The target is a nucleotidyltransferase domain-containing protein from Cyanophyceae.

Target sequence: MKHLQRDSVLTILSQNKADLCDRYGLISLGIFGSVARDEAREDSDMDVIVKLSKPNLFALVHLREELINLLGCEVDIIHESKALRPFFRNIIERDSIWV

Starting minibinder sequence: MSEFKREVYELIAEGDENAQRFKDLLQKFEMAQEAEKNDPKKFREILKEIDKGVDVLELNVLASPNPKTRKVLSKGLAVLQELVAAA

Modelled complex:
Amino acid sequence: MKHLQRDSVLTILSQNKADLCDRYGLISLGIFGSVARDEAREDSDMDVIVKLSKPNLFALVHLREELINLLGCEVDIIHESKALRPFFRNIIERDSIWV
Amino acid sequence: MSEFKREVYELIAEGDENAQRFKDLLQKFEMAQEAEKNDPKKFREILKEIDKGVDVLELNVLASPNPKTRKVLSKGLAVLQELVAAA
């Protein structure tokens, strides 16, 4: 199983951000969770937070699938929102790294 | 049109009941988006309704004999589940 390293993930995301912005209207793209803390294990999922200018579920599913392909692992995708539960908001504020 | 969107509409055109139910959940997601800016409580309420629909649909999708139904709709259900868990 491929073990994700924080710096490798950030490099891949940075290299692809412009294309993803063009295709999905991506306003922001970041990581959080164990990979962002550089604490990932072999069974860790990649936690990604995005904000789209015009969010829709089809776009989010397609974007998730592309991120899985780019990173070679399962991706949990969250859309940034004012209504995030305090638990998730605290994690994002504490741990997120934006590209 | 995205590949995922095309696949969902193809299933609907083929008469797949699970794909139609998934489309109904998409409409609820659009309602939630309209509420997000001004009414966070309503946003969460609609997402809880979506979560219940996702639980039922997930069981129906797992029971489907059509592998295209299972493969395509599981992608959408995974995203909906993650969005509800975060809100």

Every structure and binding outcome described here comes from computation rather than experiment.

## Trial 1: L26, F29 and L80

In simulations, the L26->E + F29->D + L80->N variant is predicted to bind far less favorably than the starting design. All three original side chains rest against target L57, with L26 also touching target F58 and F29 touching target N56. The variant has no reliable pose, but surrounding a leucine with charged and polar groups plausibly spoils hydrophobic packing.

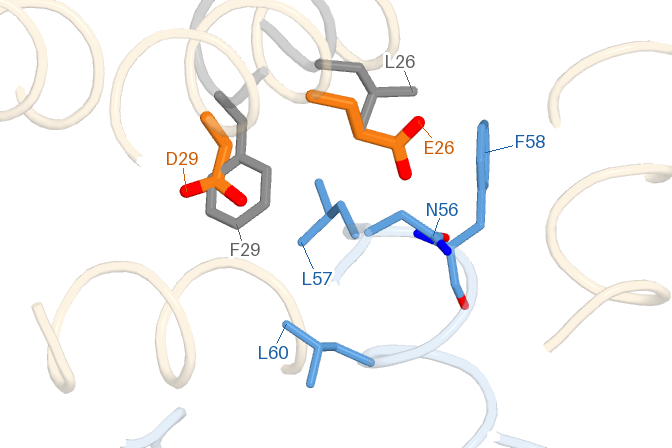
F29->D and L26->E overlaid on the earlier pose, with old side chains gray, new ones orange, and target N56, L57, F58 and L60 blue. Only one of the repeated predictions is pictured each time, with dashes for its possible hydrogen bonds; the text counts only contacts that most of the models share.

## Trial 2: Q33, E82 and L83

Under Q33->S + E82->Q + L83->K, predicted affinity moves downward. Originally, binder Q33 touches target P55, binder E82 hydrogen-bonds to the backbone of target I77, and binder L83 meets target H79. The variant cannot be placed confidently, so the responsible mutation is unknown.

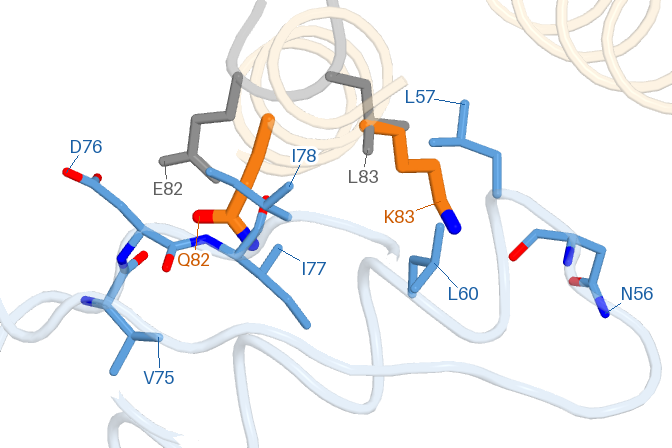
E82->Q and L83->K overlaid on the earlier pose, near target L57, D76 and I77.

## Trial 3: K5, K75 and A86

Carrying K5->L + K75->R + A86->E, the binder is predicted to bind far less readily. Binder K5 and K75 originally touch target F58 and E65 respectively, while A86 sits against target I78 and F88. No dependable pose emerges, though glutamate may fit poorly between those hydrophobic residues.

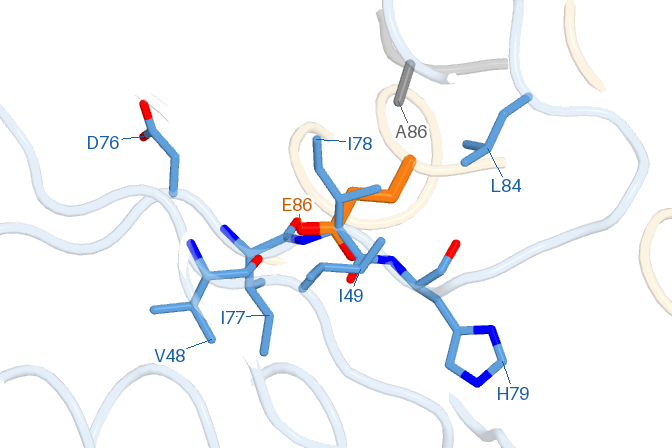
A86->E overlaid on the earlier pose, near target I78, H79 and L84.

## Trial 4: A86

With A86->K alone, computed affinity falls sharply. The alanine, at the end of helix 4, lies close enough for its backbone to hydrogen-bond with that of target R85. Lysine, like glutamate, yields no reliable pose, suggesting that this spot cannot accommodate a long side chain of either charge.

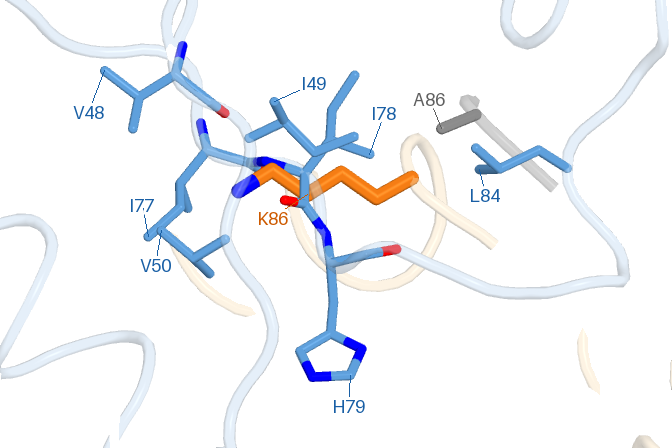
A86->K overlaid on the earlier pose, near target I78, H79 and L84.

## Trial 5: A85

The binder is changed by A85->K, with essentially no net effect on predicted binding. Alanine only grazes target R85 and F88, whereas lysine leans on F88 and makes a backbone hydrogen bond to R85. Elsewhere, binder F29 loses target L57, perhaps offsetting these gains. The mutation is not kept.

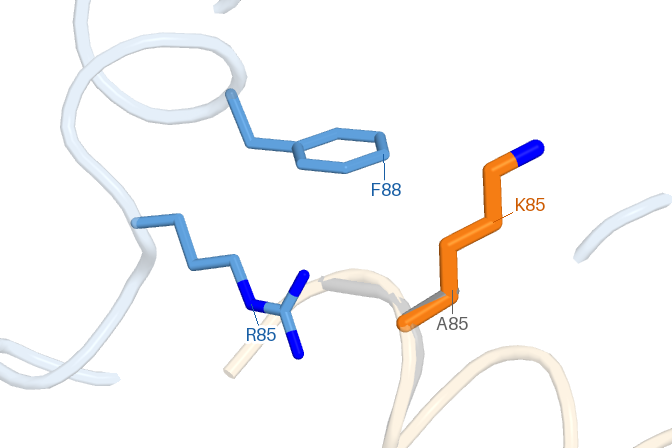
A85->K beside target R85 and F88.

## Trial 6: F29 and A78

F29->L + A78->G, placed in the starting design, shifts modelled binding very unfavorably. Binder F29 originally covers target N56 and L57, while A78 only brushes target R64. Leucine offers less surface than phenylalanine and glycine tends to destabilize helices, so either could contribute; there is no trustworthy pose to inspect.

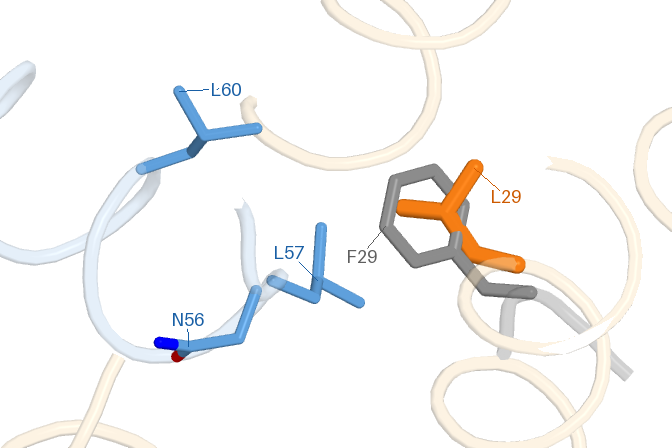
F29->L overlaid on the earlier pose, near target N56, L57 and L60.

## Trial 7: K5 and F29

In simulations, the K5->L + F29->L variant is predicted to bind far less favorably than the starting design, still the best design so far. The mutations replace side chains touching target N56, L57 and F58, and the pose is again uncertain. F29->L now appears in two large losses, hinting that the ring matters, but so does K5->L.

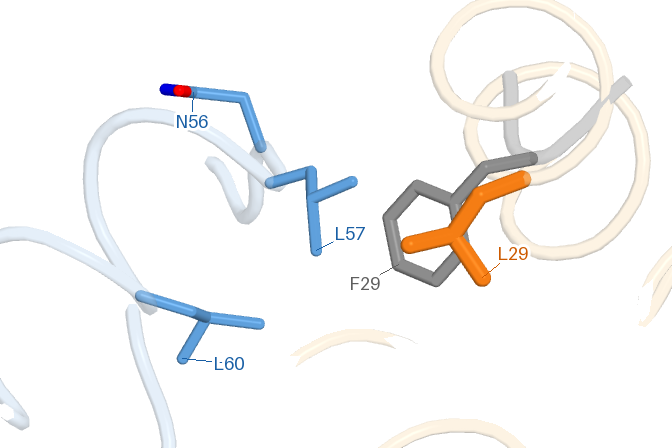
F29->L laid onto the earlier pose, beside target N56, L57 and L60.

## Trial 8: L26 and E82

Under L26->Q + E82->K, predicted affinity moves sharply upward, and this becomes the best design so far. On helix 2, Q26 keeps leucine's contacts with target L57 and F58, reaches target N56, and hydrogen-bonds to the backbone of target P55 and L57. On helix 4, binder E82 holds a negative charge near target D76; lysine replaces that likely repulsion with a salt bridge.

Both changes make chemical sense, and the credit cannot be divided. Binder F29 also gains contacts with target P55 and H79.

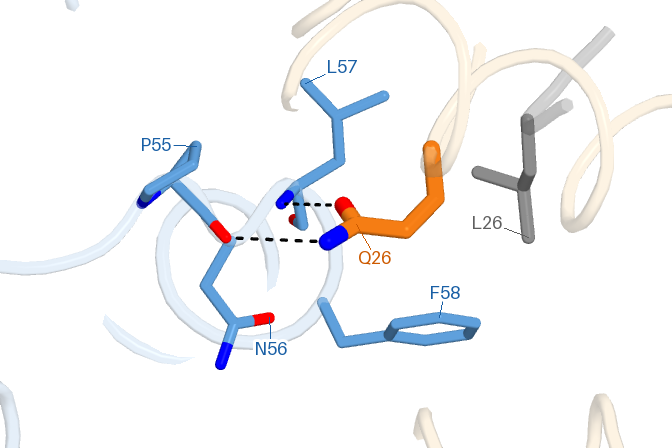
L26->Q beside target P55, N56, L57 and F58.

## Trial 9: F4 and F43

Given F4->Y + F43->W, the binder is expected to bind less readily. The larger rings keep the same partners: target F58 and V61 for position 4, and target A83 for position 43. However, binder Q26 loses target N56 and its hydrogen bonds to the target backbone, so the cost may be indirect.

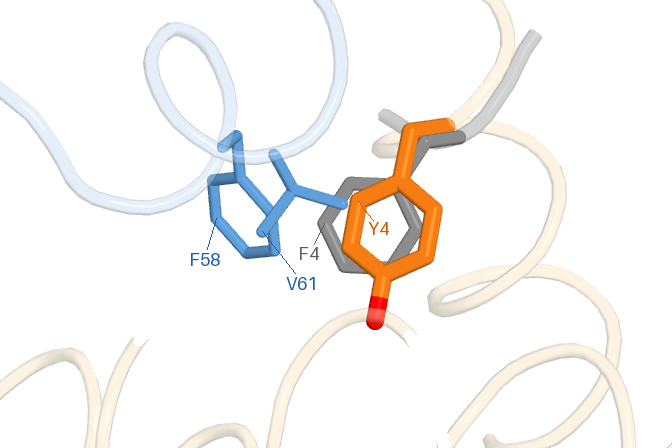
F4->Y beside target F58 and V61.

## Trial 10: Q33

With Q33->M, computed affinity rises, and the mutation is carried forward. Both side chains lie against target P55, but nonpolar methionine probably suits the proline ring better than an amide does. Binder F22 gains target L57 and binder V79 gains target I77, while Q26 gives up its hydrogen bond to target P55.

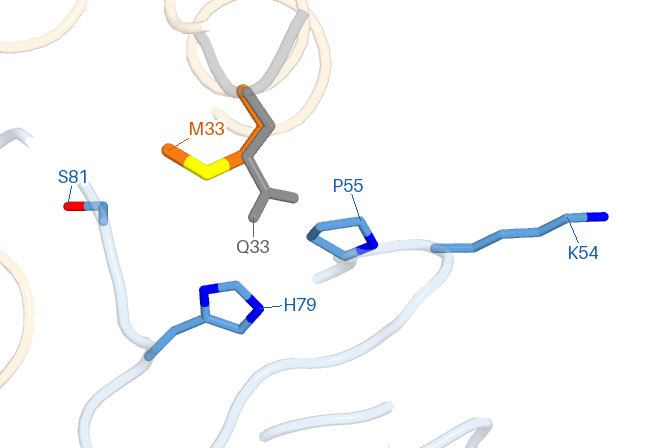
Q33->M among target K54, P55, H79 and S81.

## Trial 11: S2, K5 and A87

The binder is changed by S2->N + K5->E + A87->H. Predicted binding improves, and all three are kept. Binder N2 still touches target H62 and adds a hydrogen bond to the backbone of target F58, against which E5 rests as lysine did. At the other end, binder H87 retains the backbone hydrogen bond to target R85, adds a hydrogen bond to target S81, and contacts target A83 and L84. The longer side chains near both termini plausibly help, though neither is tested alone.

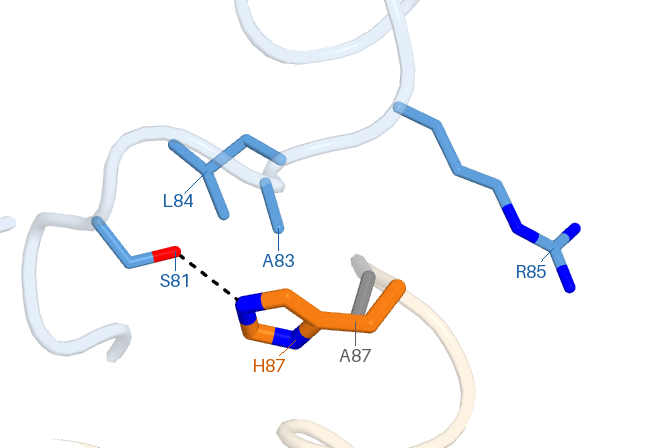
A87->H beside target S81, A83, L84 and R85.

## Trial 12: F29, L80 and A85

F29->L + L80->F + A85->W, placed in the best design so far, shifts modelled binding very unfavorably. Binder F29 spans target P55, N56, L57, L60 and H79; leucine reaches only L57. Binder F80 keeps target L57, and W85 settles against target F88. The shrunken footprint at position 29 is a likely cause, consistent with trials 6 and 7, although the added bulk could also contribute.

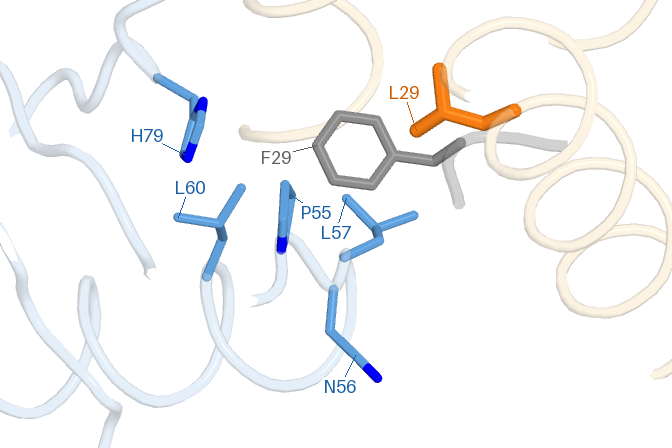
F29->L among target P55, N56, L57, L60 and H79.

## Trial 13: E5, F22 and A78

In simulations, the E5->R + F22->Y + A78->V variant is predicted to bind less favorably than the best design so far. Binder R5 stays on target F58, Y22 adds a hydrogen bond to the backbone of target L57, and V78 engages target R64. Binder H87 loses its bond to target R85, but contacts mostly grow and do not explain the decline.

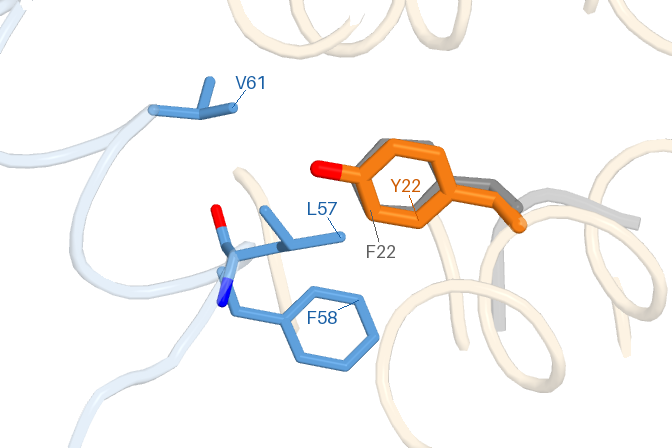
F22->Y beside target L57, F58 and V61.

## Trial 14: Q26

Under Q26->L, predicted affinity moves downward. The restored leucine touches target L57 and F58, but misses N56 and has no amide to bond with the L57 backbone. This reversion isolates position 26 and suggests that a polar group suits this stretch of target backbone, despite its hydrophobic neighbors.

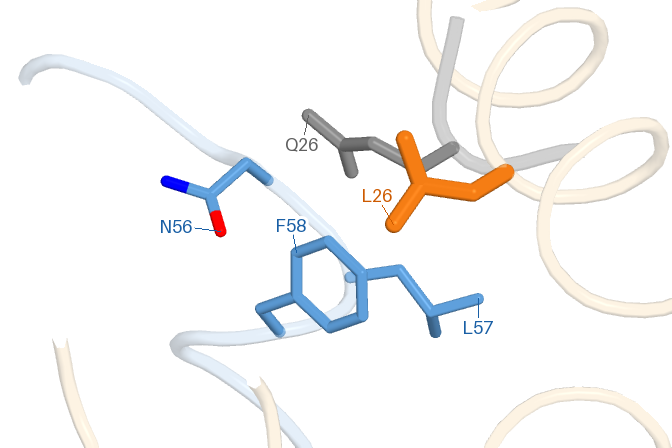
Q26->L beside target N56, L57 and F58.

## Trial 15: E5 and F22

Bearing E5->D + F22->G, the binder is predicted to bind far less readily. Binder D5 still meets target F58, but G22 hardly reaches it, and binder Y9 and N2 lose their respective packing and hydrogen bond with it. Removing the ring probably loosens the cluster around target F58, and glycine may also weaken helix 2.

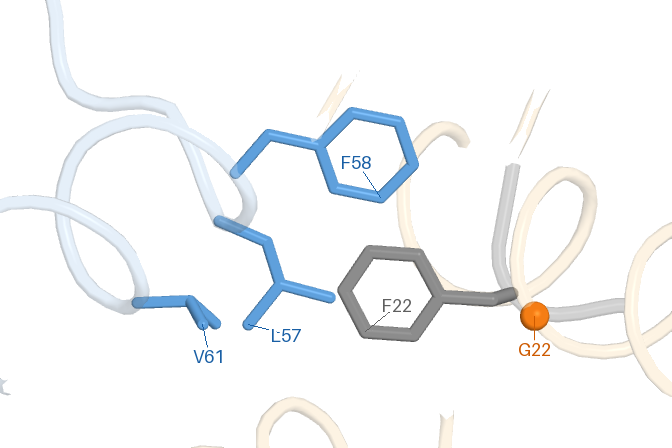
F22->G beside target L57, F58 and V61.

## Trial 16: Q26 and E36

With Q26->H + E36->A, computed affinity stays about where it was, and neither mutation is kept. Binder H26 contacts target N56, L57 and F58 without glutamine's hydrogen bond. Set beside trial 14, this suggests that a polar side chain reaching target N56 matters more than that particular bond. Binder A36 largely lets go of target S81 and K82, so those contacts seem dispensable, unless the mutations offset each other.

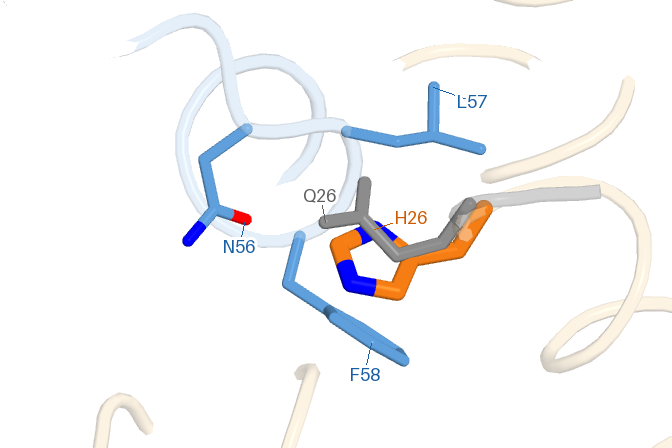
Q26->H beside target N56, L57 and F58.

## Trial 17: K82

The binder is changed by K82->R, and predicted binding is about the same, so lysine stays. Lysine forms a salt bridge with target D76; arginine pairs with target D47 instead, while still touching D76 and I78 and reaching F88. Either positive side chain appears to suit this acidic patch.

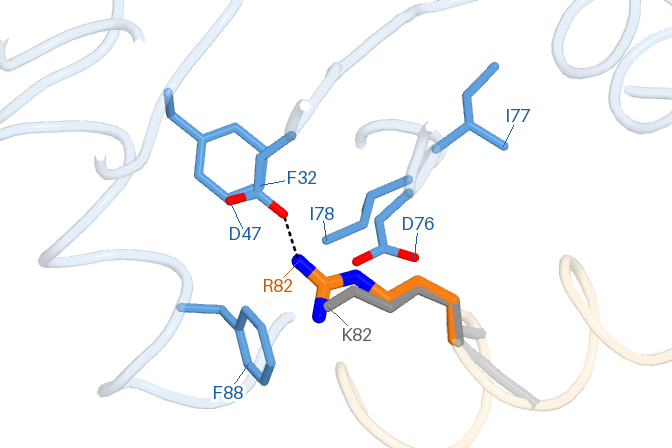
K82->R among target D47, D76, I78 and F88.

## The final design

The best design overall comes from trial 11 and carries S2->N + K5->E + L26->Q + Q33->M + E82->K + A87->H. It is predicted to bind far better than the start, with a confidently modelled interface.

Final sequence: MNEFEREVYELIAEGDENAQRFKDLQQKFEMAMEAEKNDPKKFREILKEIDKGVDVLELNVLASPNPKTRKVLSKGLAVLQKLVAAH

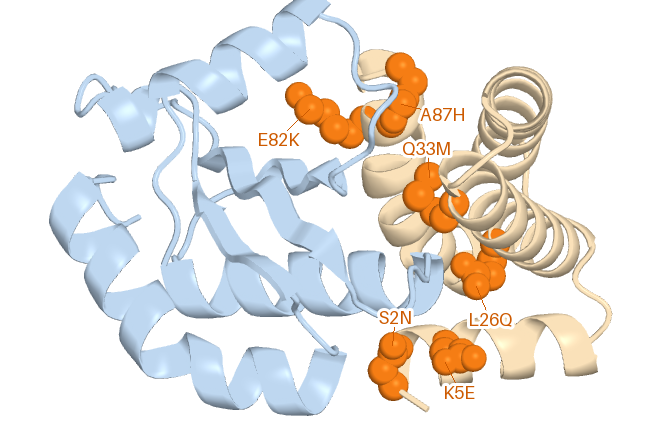
The final complex, with the target pale blue, the binder pale orange, and side chains that differ from the start as orange spheres.

## What this target wants

The predictions favor hydrophobic cover over the target stretch from P55 to V61. Binder F4, V8, Y9 and F22 surround target F58, binder F29 and L80 meet target L57, and binder V79 lies on target L60 and V61. Methionine is preferred to glutamine at binder position 33, against target P55. Position 26 favors glutamine over leucine, with histidine apparently tolerated.

Near the binder's C-terminus, the models favor a positive charge at 82, facing target D76 and D47, and a small side chain at 86. Polar residues that reach hydrogen-bond partners at binder positions 2 and 87 also accompany better predicted binding.

The predictions argue against long charged residues at binder position 86. They also disfavor removing the rings at 22 and 29 or enlarging those at 4 and 43, although that evidence comes only from combined mutations.